# Designing an antibody Fv against lipoate-protein ligase

Target, lipoate-protein ligase: MYYGEFKAPKGIIKVSLELDGTVISDINISGDFFMYPEEALDDLERLLVGAKAERAELSKLIEEFYGQRQIQAPMLTPDCFVEAIMRAVRR

Starting Fv: VH: QVQLVQSGAEVKKPGASVKVSCKASGYNFLFYPINWVRQATGQGLEWMGWMQPLVGRTGYAQKFQGRVTMTRNTSISTAYMELSSLRSEDTAVYYCARGGSGSSSSSYGALDVWGQGTTVTVSS VL: QSVLTQPPSVSAAPGQKVTISCSGSSSNIGSRNVYWYQQLPGTAPKLLIYSNKPASSGIPDRFSGSKSGTSATLGITGLQTGDEADYYCGTTDKSIAVNPVFGGGTKLTVL

The predicted pose of the binder on its target:
Amino acid sequence: MYYGEFKAPKGIIKVSLELDGTVISDINISGDFFMYPEEALDDLERLLVGAKAERAELSKLIEEFYGQRQIQAPMLTPDCFVEAIMRAVRR
Amino acid sequence: QVQLVQSGAEVKKPGASVKVSCKASGYNFLFYPINWVRQATGQGLEWMGWMQPLVGRTGYAQKFQGRVTMTRNTSISTAYMELSSLRSEDTAVYYCARGGSGSSSSSYGALDVWGQGTTVTVSS
Amino acid sequence: QSVLTQPPSVSAAPGQKVTISCSGSSSNIGSRNVYWYQQLPGTAPKLLIYSNKPASSGIPDRFSGSKSGTSATLGITGLQTGDEADYYCGTTDKSIAVNPVFGGGTKLTVL
Repeated sequence: MYYGEFKAPKGIIKVSLELDGTVISDINISGDFFMYPEEALDDLERLLVGAKAERAELSKLIEEFYGQRQIQAPMLTPDCFVEAIMRAVRR
Repeated sequence: QVQLVQSGAEVKKPGASVKVSCKASGYNFLFYPINWVRQATGQGLEWMGWMQPLVGRTGYAQKFQGRVTMTRNTSISTAYMELSSLRSEDTAVYYCARGGSGSSSSSYGALDVWGQGTTVTVSS
Repeated sequence: QSVLTQPPSVSAAPGQKVTISCSGSSSNIGSRNVYWYQQLPGTAPKLLIYSNKPASSGIPDRFSGSKSGTSATLGITGLQTGDEADYYCGTTDKSIAVNPVFGGGTKLTVL
């Protein structure tokens, strides 16, 4: 079990994850932040399973997710999630 | 209603290729992986691979690596599985199935919606 | 990777209780959720058990799942002739992704 946090200007992102080698096998994202649509966080968690826990891959994946899901999350960019995940992995 | 509808039965000769389609409806196709599973007559289920539609990432079972290609066309919510260099032992029913979870991380890998199956017969 | 082992067949009379076992390893059943699939004759499999309970409200509570260590069990009470089917356990194993692994299947005969 890996754990990481990232404090964004308008909330905090908390990440718990498991790795199989470098691949995310389980992930839970929580915290205190706003994100629309309501289902977006579940979709993001599902999408991250099977991804490599590497900054370049995560950035590309989460940026594509934001565009395709038309995410509205004030002051909460893809990089916020990437950083939270990378902090979990580094510890 | 969440639904996966597959293309019709195929008859192929050894050495040929087959491409099976799987059209999704009733949910957001981009955010759930599609798995492909086959079953020869009187045999068990054999997982072939998964494809994540958003960026097209795939993971193939080792047995099929090099012979299988899983793709999609996001504009029509359709997944594809192509198997090349067919042999008689590839004769089977091929299923697509939706993977992924509800709100819980513990549901990764559950195949909660299945297509009706596509019979592929390989004979000389 | 590990192979999930199921008995090839089980049988019981209508109204009886039956269990179907699924034996795995620490890399799959020991650390991951277990699913059960029902395949009625001539049909596609369907998700029957999600972890320890019916996967949807259309599935009777007489179907249940449990696991202990590296083994899982499907329990069926009040057997009906319509329960005659093949049953597969499934889980995930260590891989690049969340890769499904299936047991060999168990044919349930209701006598």

The site combines a helical face, including target R46, L47, F65 and Q68, with a loop around V49 and strands carrying D20 and S25 to I27. Binder residues are marked HC (heavy chain) or LC (light chain), and unmarked residues belong to the target. Numbering is sequential along each chain.

Every structure and effect on binding here is a computed estimate, plausible but unmeasured.

## CDR-L3, CDR-H3 and the target strands

Q: Trial 1 mutates LC S to K at position 95. How does it compare with the starting design?

A: It ranks about the same, so the start remains the running best. Neither serine nor lysine keeps a steady hold on the target from this CDR-L3 position.

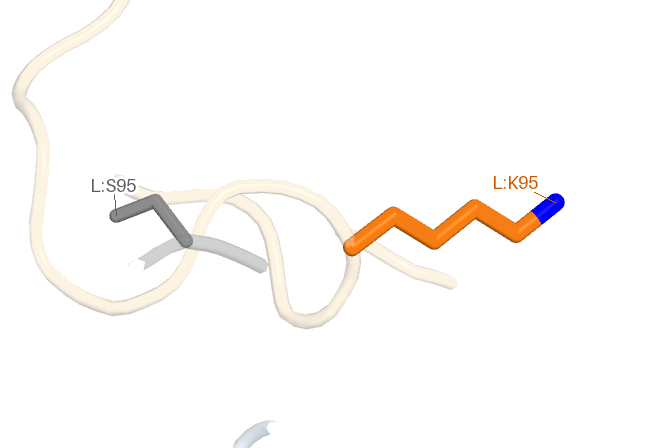
LC S to K at position 95, with the old binder overlaid on the new pose; old side chains are gray, new ones orange and target residues blue, though none is near enough to draw here. Only one of the repeated predictions is pictured each time, with dashes for its possible hydrogen bonds; a bond that most other predictions lack is treated as absent in the text.

Q: Trial 2 mutates HC S to G at positions 101 and 104. What happens?

A: Predicted affinity is higher, and both mutations are carried forward. HC position 101 has no lasting contact either way, while HC G104 now brushes D42 and E45. Glycine allows backbone shapes that serine disfavors, which may help CDR-H3 settle against the target, but neither mutation is tested alone.

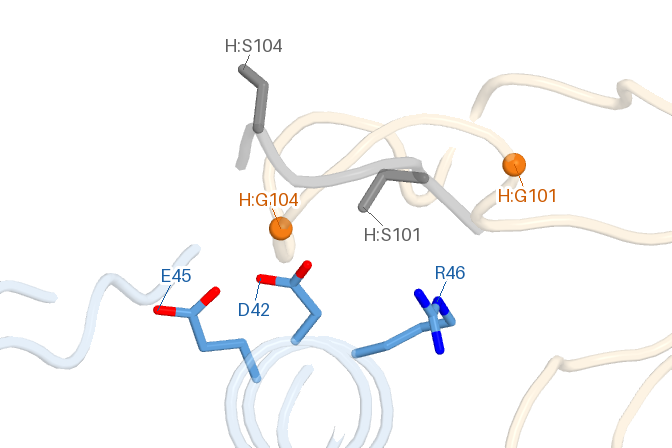
HC S to G at positions 101 and 104, with target D42, E45 and R46.

Q: Trial 3 mutates HC S to A at position 105 and LC V to Q at position 98. How does the pair fare?

A: It ranks worse and is dropped. In the running best, HC S105 hydrogen-bonds to D26 and the I27 backbone and rests against I27 and E45. Alanine lacks the hydroxyl and only grazes that strand. LC Q98 keeps valine's contact with V49 but loses S25. Either loss could outweigh the new contacts made by HC W50 and HC Y108.

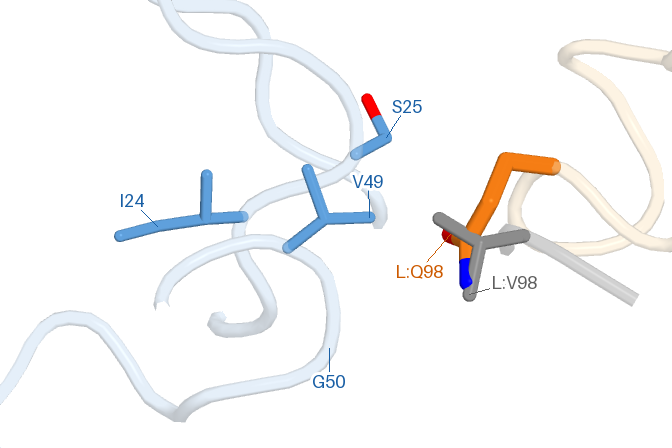
LC V to Q at position 98, with target I24, S25, V49 and G50.

Q: Trial 4 mutates HC G to N at position 102 and LC R to Q at position 32. What is the effect?

A: The pair is expected to hurt and is not kept. HC position 102 has no steady contact before or after, and the CDR-L1 glutamine loses arginine's faint touch on S25. These contacts explain little, though removing a positive charge near acidic strands may matter.

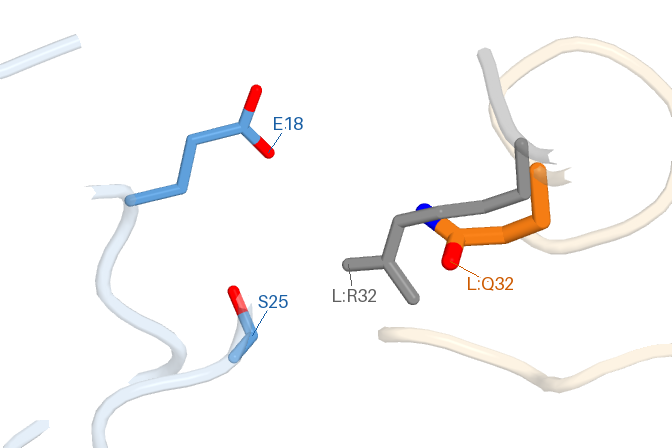
LC R to Q at position 32, with target E18 and S25.

## The helical face and its neighboring strands

Q: Trial 5 mutates HC L to A at position 54 and LC V to L at position 98. Where does it rank?

A: It ranks far worse and is discarded. HC L54 in CDR-H2 lies against L47, E64, F65 and Q68, while LC V98 meets S25 and V49. The mutant cannot be placed reliably on the target. Alanine plausibly leaves a hydrophobic gap, although the larger LC leucine may also contribute.

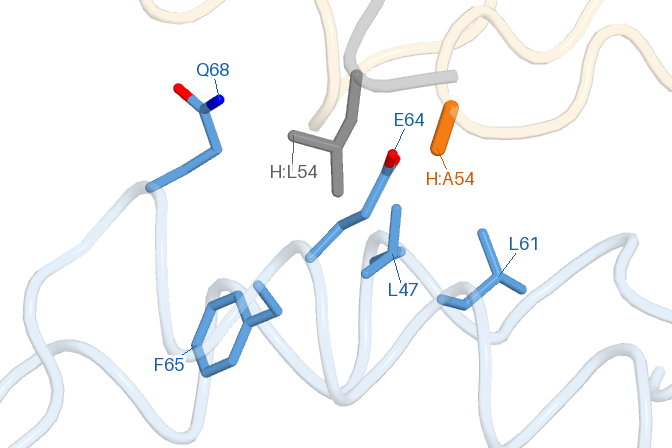
HC L to A at position 54, with target L47, L61, E64, F65 and Q68.

Q: Trial 6 mutates HC S to L at position 105 and LC K to Y at position 94. What follows?

A: Predicted affinity is lower, so the running best stands. HC L105 loses serine's hydrogen bonds and merely skims D26. LC Y94 brushes E18, D20 and S25, where lysine brushed D20. A new backbone hydrogen bond from HC G104 to E45 apparently does not compensate.

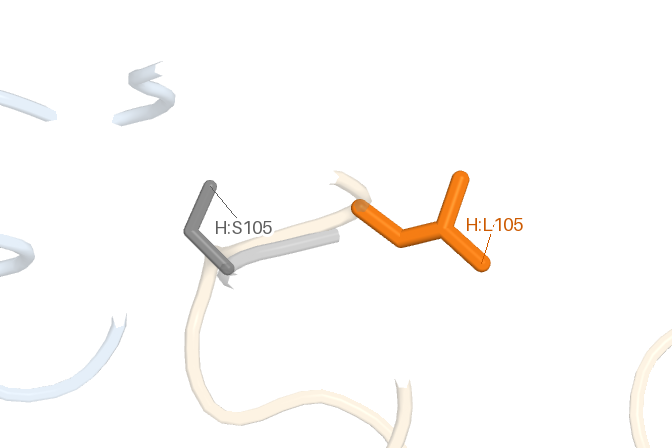
HC S to L at position 105, with the old binder overlaid on the new pose and no target residue near enough to draw.

Q: Trial 7 mutates HC F to I at position 31 and HC L to H at position 54. How does it fare?

A: Predicted affinity is far lower, and neither mutation is kept. HC F31 in CDR-H1 nestles among D43, F65, Q68 and R69, and its backbone hydrogen-bonds to R46. It shares F65 and Q68 with HC L54. With both replaced, no dependable pose emerges, suggesting that this patch needs bulky nonpolar cover from at least one of them.

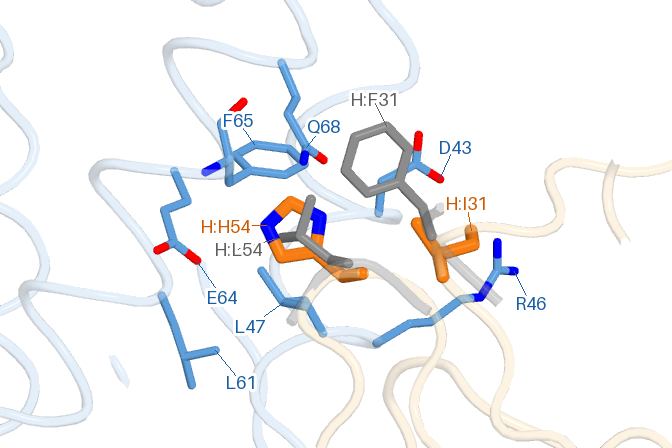
HC F to I at position 31 and HC L to H at position 54, with target residues including D43, L47, F65 and Q68.

Q: Trial 8 mutates HC Q to V at position 52 and HC Y to F at position 108. What is the result?

A: The pair is expected to help and joins the running best. HC V52 touches L47 more lightly than glutamine does, HC F108 retains the contact with V49, and HC W50 now rests on G50. Less polar side chains may suit these nonpolar neighbors, but the credit cannot be divided.

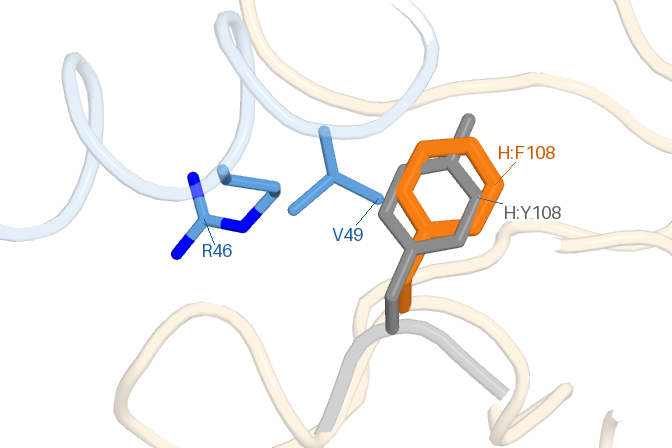
HC Y to F at position 108, with target R46 and V49.

## Around target R46 and D20

Q: Trial 9 mutates HC F to L at position 31 and HC G to N at position 100. How does it compare?

A: It ranks worse and is set aside. HC L31 keeps most of phenylalanine's contacts but loses Q68. HC N100, like glycine, only grazes R46. Farther away, HC S105 loses its grip on I27 and E45, so part of the cost may be a shifted CDR-H3.

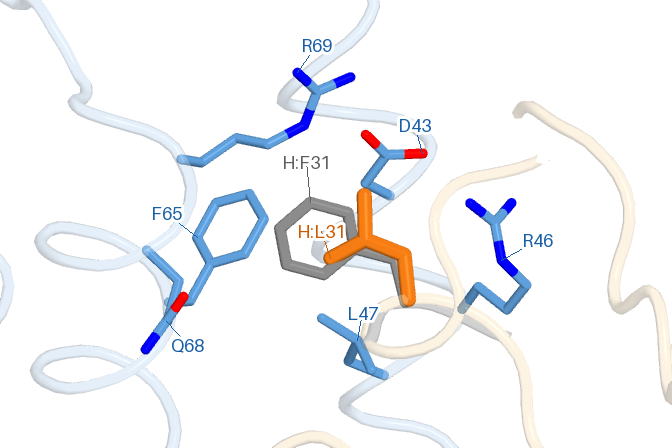
HC F to L at position 31, with target D43, R46, L47, F65, Q68 and R69.

Q: Trial 10 mutates HC G to D at position 100 and LC S to I at position 95. What happens?

A: Predicted affinity is lower, and the pair is dropped. HC D100 turns a faint contact with R46 into a salt bridge, while LC I95 loses serine's light touch on D20. Meanwhile, HC S105 loses its hydrogen bonds to D26 and I27, and HC W50 leaves G50. The salt bridge seems not to repay these losses.

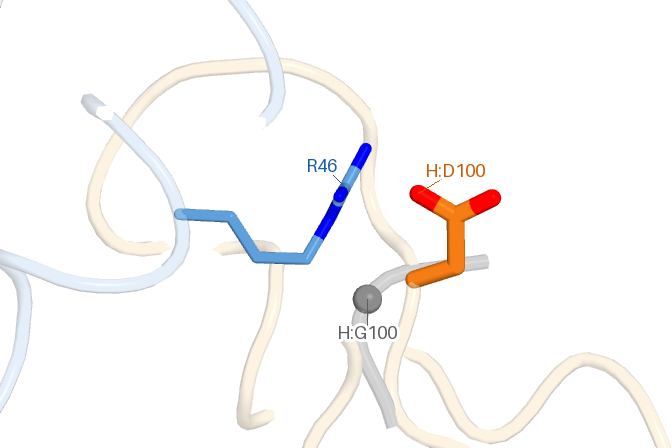
HC G to D at position 100, with target R46.

Q: Trial 11 mutates LC S to T at position 95. What is the effect?

A: Predicted affinity is essentially unchanged, so serine stays. Both small polar residues just reach D20, and a new contact between LC A97 and D20 brings no clear benefit.

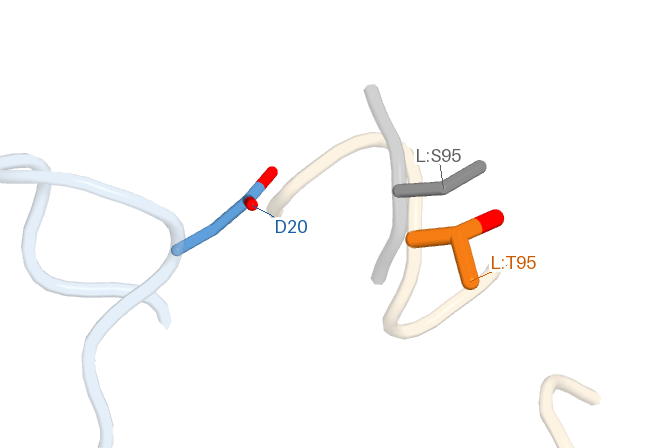
LC S to T at position 95, with target D20.

Q: Trial 12 mutates HC Y to Q at position 32 and HC S to I at position 105. Where does it rank?

A: It ranks far worse, leaving the running best in place. HC Q32 still lies against R46, but has no aromatic ring to offer the arginine. HC I105 only brushes D26 and I27, and HC W50 loses G50. The missing hydroxyl is a likely cost, as with alanine and leucine, though each comes with another mutation.

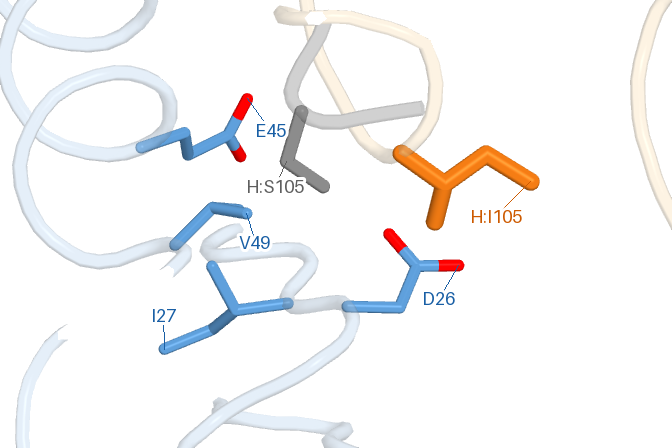
HC S to I at position 105, with target D26, I27, E45 and V49.

## Around the target V49 loop

Q: Trial 13 mutates HC S to K at position 106 and LC V to S at position 98. What follows?

A: The mutations are expected to hurt and are not kept. HC K106, like serine, only grazes D26 and forms no salt bridge. LC S98 gives up valine's packing against S25 and V49 for faint contacts with D20 and S25. HC S105 also slips from I27 and E45, which may add to the cost.

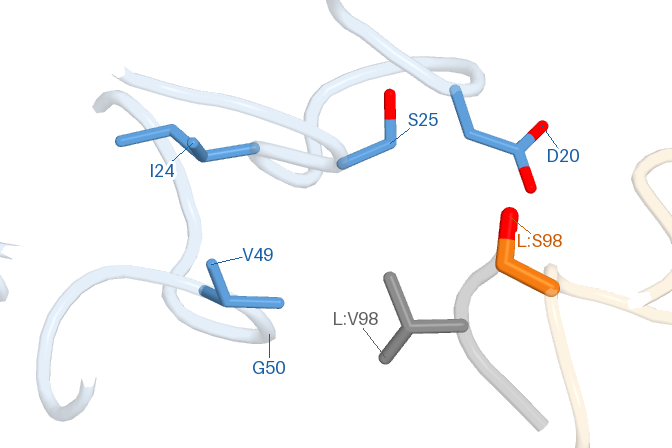
LC V to S at position 98, with target D20, I24, S25, V49 and G50.

Q: Trial 14 mutates HC R to L at position 57 and HC S to R at position 106. How does it fare?

A: Predicted affinity is far lower, and both are discarded. In the running best, HC R57 hydrogen-bonds to the backbone of L47, V49 and G50 and lies along G50 and A51. Leucine's side chain cannot donate those bonds. The binder adopts a different pose, with HC L57 just reaching Q72. HC R106 leaves D26, contacts L41 and the I29 backbone, and forms salt bridges with D42 and E45. Either the lost anchor or the new attraction could drive the move.

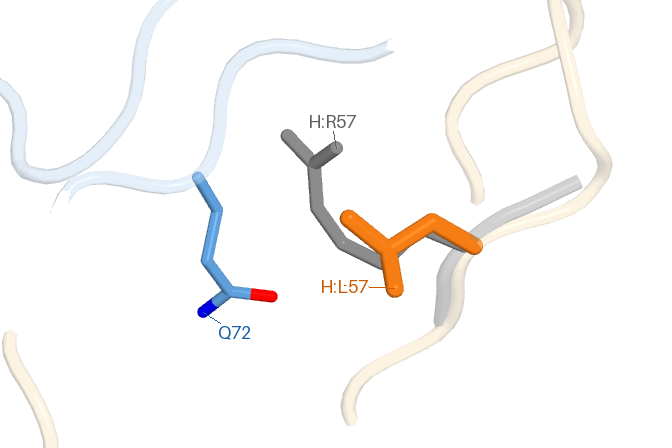
HC R to L at position 57, with target Q72 and the old binder overlaid on the new pose.

Q: Trial 15 mutates HC G to Y at position 109. What is the result?

A: It ranks better and becomes the running best. Where glycine makes no steady contact, tyrosine packs against V49 and hydrogen-bonds to the S25 backbone, a setting that seems to suit a ring with a polar tip. Elsewhere in CDR-H3, HC G104 gains a backbone hydrogen bond to D42, and HC S107 and HC F108 engage R46. These gains apparently outweigh the lost packing of HC V55 against E64 and LC V98 against V49, and the lost bond from HC S105 to D26.

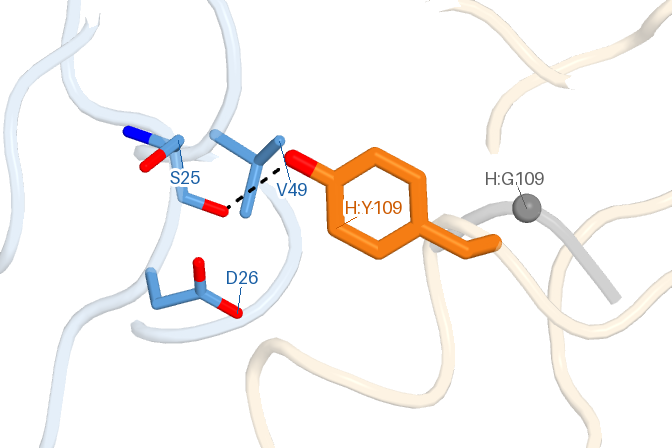
HC G to Y at position 109, with target S25, D26 and V49.

## The whole interface

The overall best comes from trial 15 and ranks far better than the start, with a confidently predicted interface. Its mutations are all in HC: Q to V at position 52, S to G at positions 101 and 104, Y to F at position 108, and G to Y at position 109.

Final Fv: VH: QVQLVQSGAEVKKPGASVKVSCKASGYNFLFYPINWVRQATGQGLEWMGWMVPLVGRTGYAQKFQGRVTMTRNTSISTAYMELSSLRSEDTAVYYCARGGGGSGSSSFYALDVWGQGTTVTVSS VL: QSVLTQPPSVSAAPGQKVTISCSGSSSNIGSRNVYWYQQLPGTAPKLLIYSNKPASSGIPDRFSGSKSGTSATLGITGLQTGDEADYYCGTTDKSIAVNPVFGGGTKLTVL

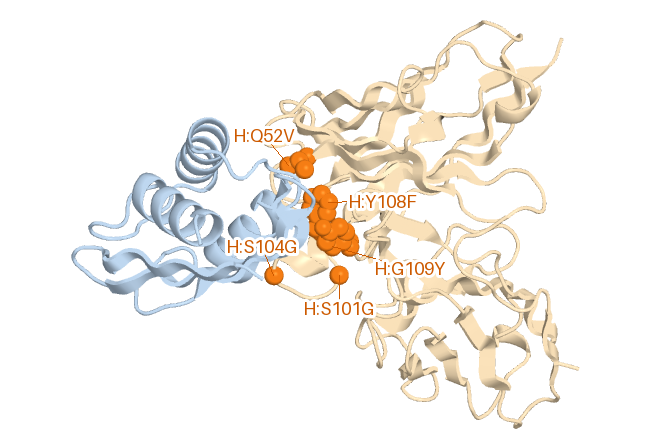
The final complex, with the target pale blue, the binder pale orange and side chains that differ from the start as orange spheres.

On the helical face, the predictions favor bulky nonpolar side chains around F65, supplied by HC F31 and HC L54, and an aromatic HC Y32 beside R46. They favor hydrogen-bond donors facing exposed target backbone: a long HC R57 at the loop and a small HC S105 at I27. Near V49 and S25 they favor aromatic HC F108 and HC Y109, with a compact nonpolar LC V98. Of these, only HC Y109 is tested alone, so the other preferences are inferred from paired mutations.

Glycines in CDR-H3 appear welcome, and LC position 95 tolerates lysine or threonine without predicted gain. The predictions argue against trimming the hydrophobic patch, putting a nonpolar residue at HC position 105, or adding salt bridges at the expense of existing hydrogen bonds to the target backbone.